# Minibinder design against a CheY-like response regulator

The target is a response regulator with a CheY-like receiver domain and a winged-helix DNA-binding domain.

Target sequence: MATILIIDDSPTDVRVFTTLLERAGHQVVAVSSAEEGIERVRTDMPNLVIMDVIMPGMNGFQATRTLTRDPKTQNVPIVMITTKSMETDRVWGLRQGARAFITKPVNEKELLACINELLPSEK

Starting binder sequence: GLEDLSDKELVKVVGKEAIETAKKVSPEIGIAAYEMVVRLEKSGMSDESKADFLLMRISFLEEVLKEQEERENQ

All structures and binding effects here are computed rather than measured, and may be mistaken.

## 1. L2V/E3K/A51I/L55W

In the starting binder, the first parent, loop residue L2 rests on target E87 and T88, while E3 lies near target E87 and hydrogen-bonds through the backbone to R95. In binder helix 3, A51 touches target W92, and L55 touches target F61, K84, T88 and W92.

Due to L2V/E3K/A51I/L55W, the predicted interaction is severely undermined. No reliable pose emerges. The larger side chains may crowd target W92, but this design cannot separate the edits.

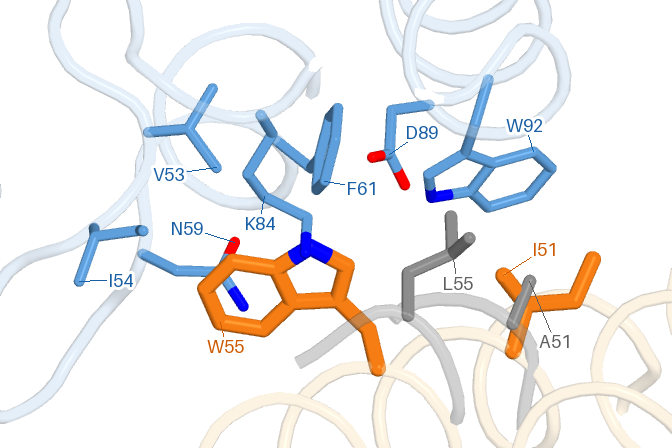
Binder edits L55W and A51I, with old side chains gray and new ones orange, beside target residues in blue, including F61, K84 and W92. These views use one predicted model apiece and draw its polar contacts as dashes; the discussion ignores those that don't recur across predictions.

## 2. E3L

Binder E3 holds its negative charge near that of target E87 and has a backbone hydrogen bond with target R95. For the E3L variant, binding probably deteriorates.

The backbone bond survives, and binder L3 and L2 both gain contact with target V91. Losing a like-charge pairing while adding packing looks helpful, so the contacts do not explain this result.

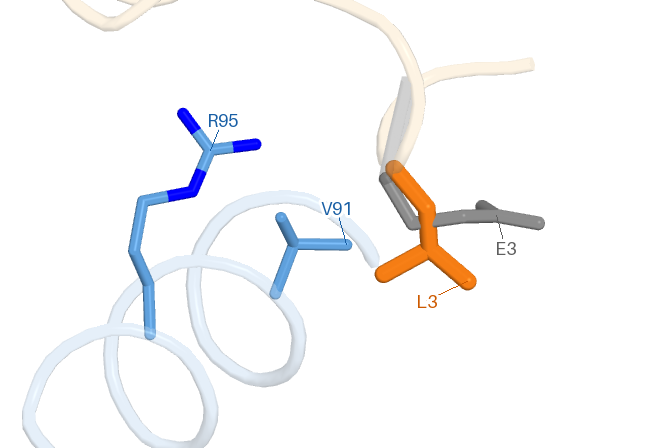
Binder edit E3L with target V91 and R95.

## 3. L2V

Binder L2 lies against target E87 and T88. The calculations indicate that L2V strongly disfavors complex formation.

The binder can no longer be placed with confidence. Valine is shorter and branches nearer the backbone, so it may fail to reach the target helix. This edit alone could account for the loss in design 1, though that does not clear the others.

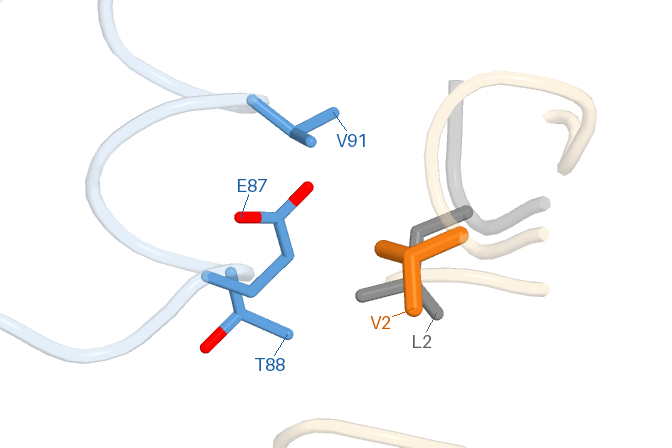
Binder edit L2V with target E87, T88 and V91.

## 4. L5Q

Binder loop residue L5 meets the target only through a backbone hydrogen bond with R95. Due to L5Q, the modelled interaction is greatly weakened.

No dependable complex is found. Glutamine could make the same backbone bond, which suggests that the leucine side chain helps hold the binder's own loop in position.

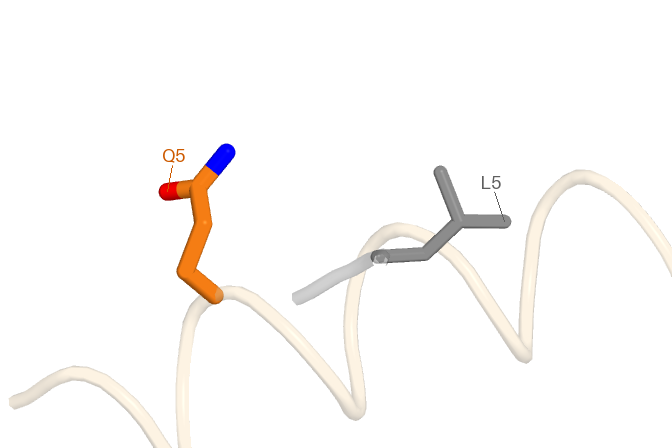
Binder edit L5Q laid onto the parent's pose, with no target residue near enough to draw.

## 5. E3A

This edit trims binder E3, the loop residue beside target E87 and R95, to a methyl side chain. For the E3A variant, binding probably deteriorates sharply.

Its placement is uncertain. Both alanine and leucine remove the charge and both do worse, so glutamate may contribute more than its closeness to target E87 costs.

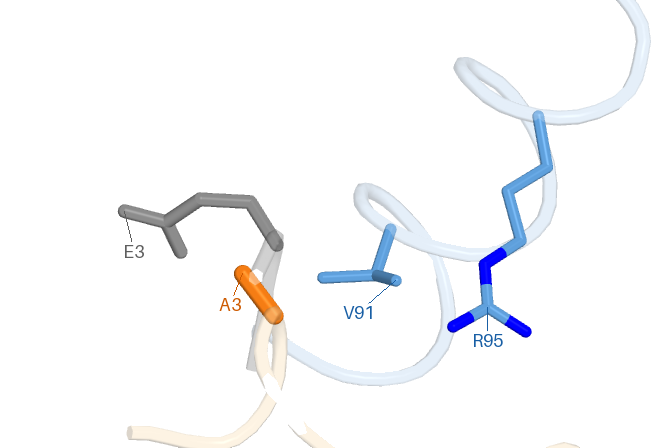
Binder edit E3A with target V91 and R95.

## 6. M56I

M56, in binder helix 3, sits against target loop residues I54 and N59. The calculations indicate that M56I favors complex formation, and this design becomes the parent.

Binder I56 keeps the contact with target N59. Binder L2 now reaches target V91 and binder D52 reaches target F61, while binder S59 loses its hydrogen bond to target K84. The less flexible isoleucine may let the helix seat better while keeping the site hydrophobic.

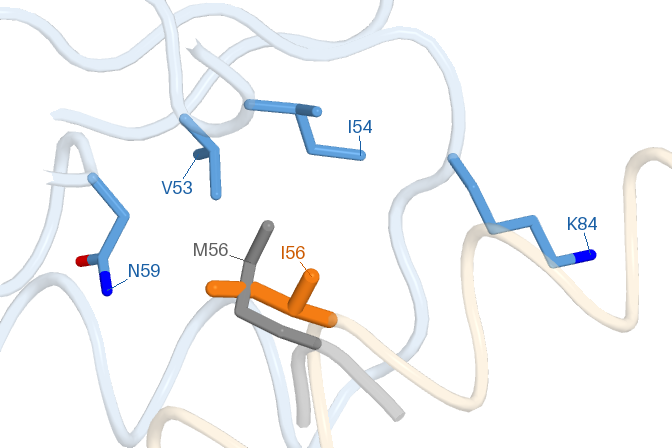
Binder edit M56I with target V53, I54, N59 and K84.

## 7. D7L/L10P/E17D/S59D

In binder helix 1, D7 and L10 touch target W92, D7 forms a salt bridge with target R95, and E17 touches target M86 and hydrogen-bonds to T88. Binder S59 grazes target I54. Due to D7L/L10P/E17D/S59D, the predicted interaction is badly undermined.

No trustworthy pose remains. Proline may distort helix 1, and leucine cannot keep the salt bridge, but neither edit is tested alone.

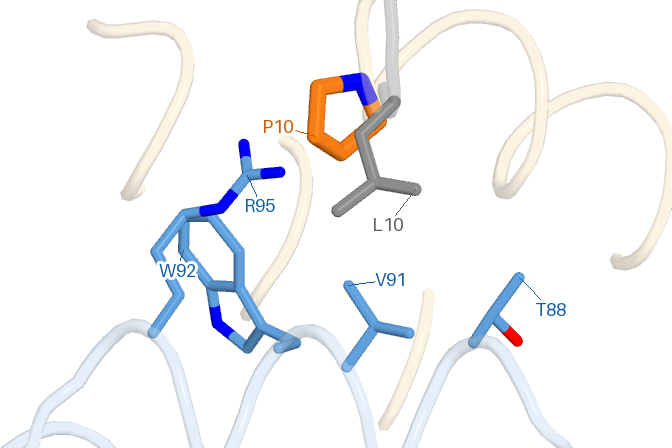
Binder edit L10P laid onto the parent's pose, with target T88, V91, W92 and R95.

## 8. D7Y/V14H/D47Y/S59I

Binder D7 engages target W92 and R95, and binder V14 rests on target T88. Binder D47 has no stable partner, and S59 only brushes target I54. For the D7Y/V14H/D47Y/S59I variant, binding probably falls steeply.

The binding arrangement is unresolved. Losing the salt bridge to target R95 is again a plausible contributor, as is putting a polar histidine at a packing position.

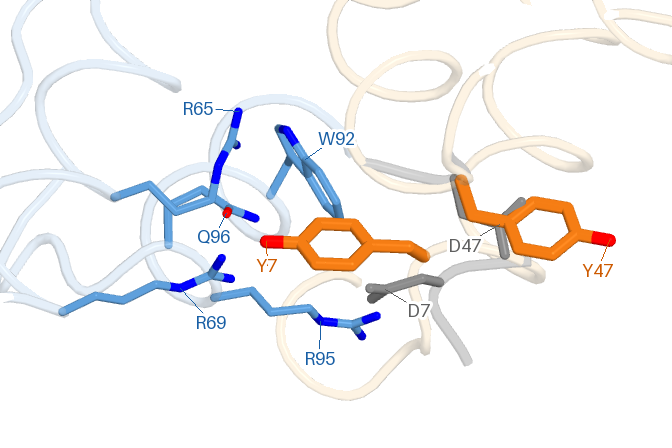
Binder edits D7Y and D47Y laid onto the parent's pose, with target R65, R69, W92 and R95.

## 9. V14I/E17Q/E48D/I56E

Binder V14 and E17 meet target T88, with E17 also on target M86. Binder E48 forms salt bridges with target R65 and R69 and touches W92, while binder I56 rests on target N59. The calculations indicate that V14I/E17Q/E48D/I56E strongly disfavors the complex.

Binder I14, Q17 and D48 retain their predecessors' contacts, but E56 only skims target M55 and N59. Binder D52 loses target F61, and binder E62 gains target M86. A charge at hydrophobic position 56 is the likeliest cause, although it is not isolated.

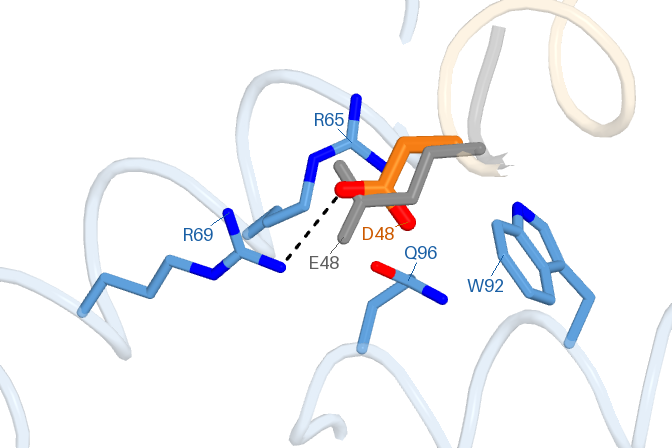
Binder edit E48D with target R65, R69, W92 and Q96.

## 10. V14F

V14, in binder helix 1, touches target T88. With V14F, the predicted interaction is essentially undisturbed, and the edit is not carried forward.

Binder F14 reaches target W92 as well as T88. Binder D52 and I56 gain target N59 and I54, respectively, while binder L55 loses target D89. The ring apparently fits, but the added contacts bring no clear benefit.

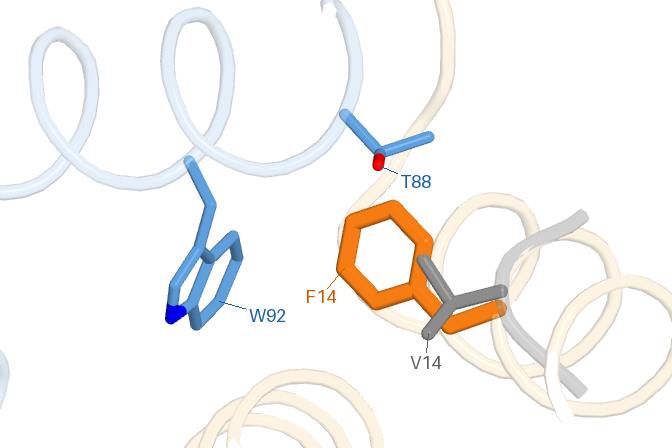
Binder edit V14F with target T88 and W92.

## 11. D52I

D52, in binder helix 3, lies against target F61, forms a salt bridge with R65 and hydrogen-bonds to W92. For the D52I variant, binding probably deteriorates greatly.

No convincing pose is obtained. Isoleucine can neither pair with arginine nor accept a hydrogen bond from tryptophan, so the loss likely reflects a need for polar chemistry here.

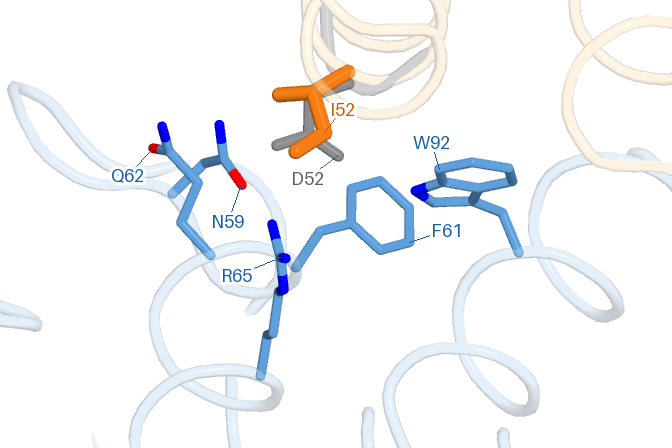
Binder edit D52I with target residues including F61, R65 and W92.

## 12. E3L/V14L/E17Q/D52P

Binder E3 lies by target E87, V91 and R95, binder V14 and E17 share target T88, and binder D52 links target F61, R65 and W92. The calculations indicate that E3L/V14L/E17Q/D52P heavily disfavors association.

The binder has no well-defined placement. D52P removes the carboxylate and may kink helix 3, but E3L is already unfavorable in the starting binder, so the damage may be shared.

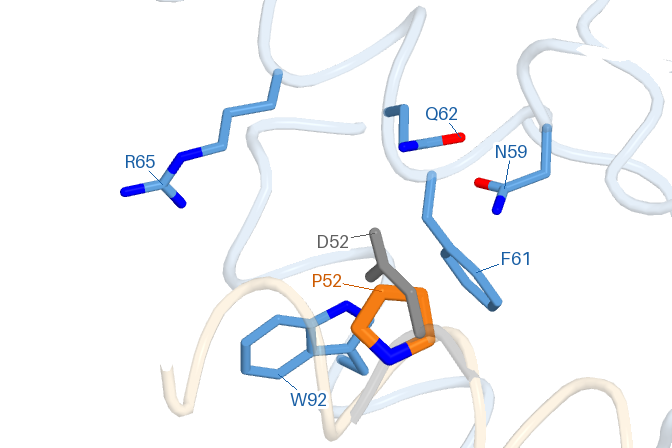
Binder edit D52P with target N59, F61, Q62, R65 and W92.

## 13. L2F/L10A/F60E/E63N

Binder L2 covers target E87, T88 and V91, and binder L10 rests on target W92. Binder F60 grazes target I54, and binder E63 makes no lasting contact. Due to L2F/L10A/F60E/E63N, the modelled interaction is much weakened.

Binder F2 shifts to target T88, V91 and W92, while binder A10 hardly reaches W92, and binder E60 and N63 have no steady partners. Binder E3 moves away from target E87 and loses its bond to R95, and binder D7 loses target W92. A bulkier position 2 and a smaller position 10 may together unseat this end of the binder.

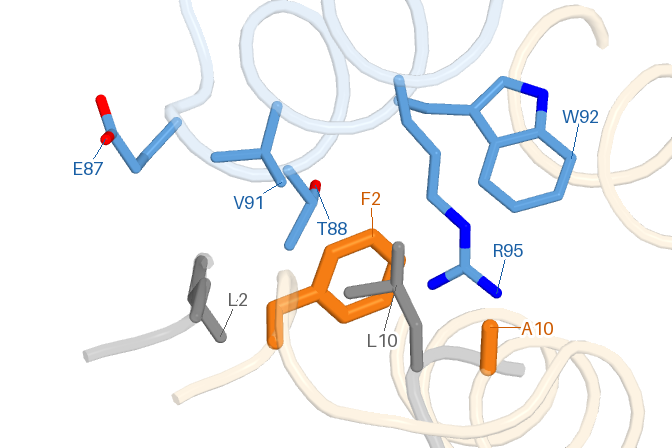
Binder edits L2F and L10A with target E87, T88, V91, W92 and R95.

## 14. L2N/L10N/E17L/A51R

Binder L2 contacts target E87, T88 and V91, binder L10 and A51 touch target W92, and binder E17 meets target M86 and T88. For the L2N/L10N/E17L/A51R variant, binding probably drops sharply.

The pose is too uncertain to read. Polar side chains replace nonpolar ones along the target helix, and leucine cannot make glutamate's side-chain hydrogen bond. Either change could contribute.

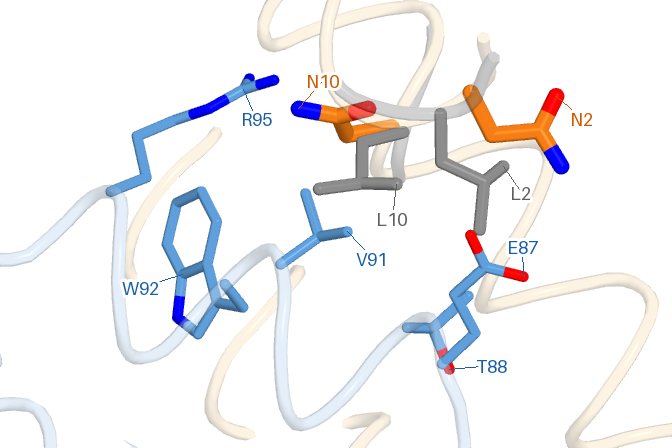
Binder edits L2N and L10N laid onto the parent's pose, with target residues including T88, V91 and W92.

## 15. S6T/V14I/T21I/E41L

Binder loop residue S6 brushes target R95, and binder V14 rests on target T88. T21 in binder helix 1 and E41 in helix 2 have no stable target contact. The calculations indicate that S6T/V14I/T21I/E41L favors complex formation, and all four edits pass into the parent.

Binder T6 and I14 keep the same partners, I21 lightly touches target M86, and L41 stays off the interface. These small changes do not clearly explain the gain. Fuller packing or a steadier binder fold is possible, but no single edit can be credited.

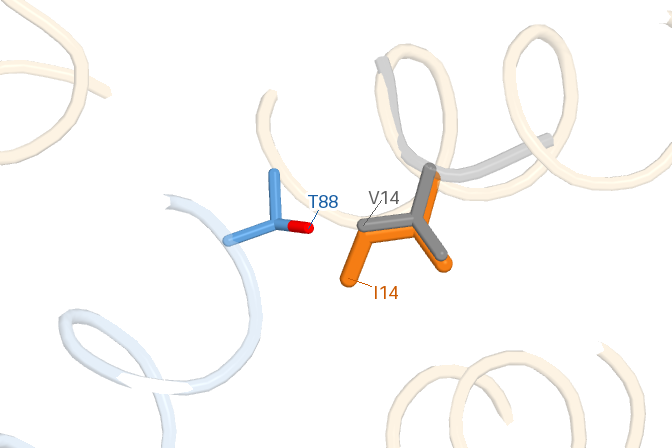
Binder edit V14I with target T88.

## 16. E3F/L5M/D7E/L10V

In this parent, binder E3 forms a salt bridge with target R90 and touches V91. Binder E3 and L5 have backbone bonds with target R95, binder D7 pairs with that arginine, and binder D7 and L10 touch target W92. Due to E3F/L5M/D7E/L10V, the predicted interaction is severely undermined.

No reliable complex results. Phenylalanine cannot pair with target R90, and the milder edits may disturb the fit around target W92 and R95.

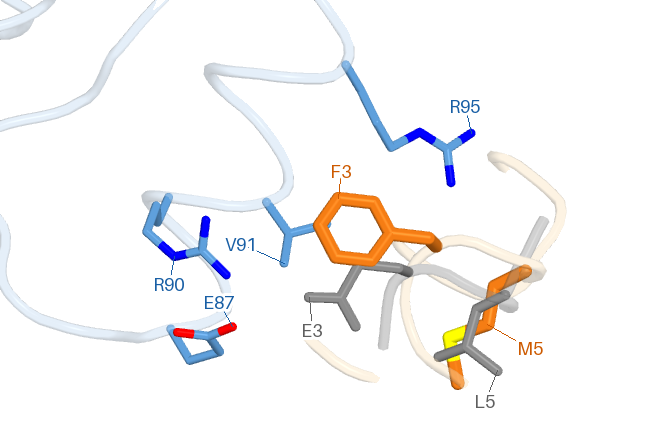
Binder edits E3F and L5M with target E87, R90, V91 and R95.

## The best design

Design 15 is the best overall. It carries S6T/V14I/T21I/E41L/M56I and is predicted to bind far better than the starting binder, with a confidently modelled interface.

Final sequence: GLEDLTDKELVKVIGKEAIEIAKKVSPEIGIAAYEMVVRLLKSGMSDESKADFLLIRISFLEEVLKEQEERENQ

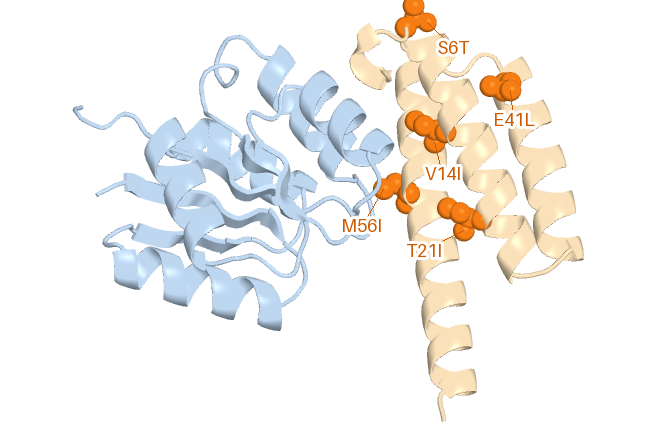
The whole final complex, with the target pale blue, the binder pale orange and side chains that differ from the start as orange spheres.

## What this target wants from a binder

The predictions favor nonpolar packing along the target helix bearing T88, V91 and W92, supplied by binder L2, L10, I14, A51 and L55. Leucine is strongly preferred to valine at position 2. Position 14 is more permissive, accepting valine, phenylalanine or, alongside other edits, isoleucine. Leucine is also preferred to glutamine at position 5, even though its contact is through the backbone.

Around that patch, the predictions favor acidic side chains facing the target's arginines: binder E3 with R90, D7 with R95, E48 with R65 and R69, and D52 with R65. Single edits support keeping E3 and D52, the latter also hydrogen-bonding to target W92. The case for D7 and E48 rests on contacts and combined edits.

Against the target's loops, isoleucine is favored over methionine at binder position 56, beside target I54 and N59. Binder E17 and I58 cover target M86, with hydrogen bonds from binder E17 to target T88 and from binder S59 to target K84.

The predictions argue against shortening binder L2 or replacing E3 or D52 with nonpolar residues. Less directly, they warn against proline in the contacting helices, charge at position 56, and small or polar residues at position 10. Extra contacts alone do not signal better predicted binding.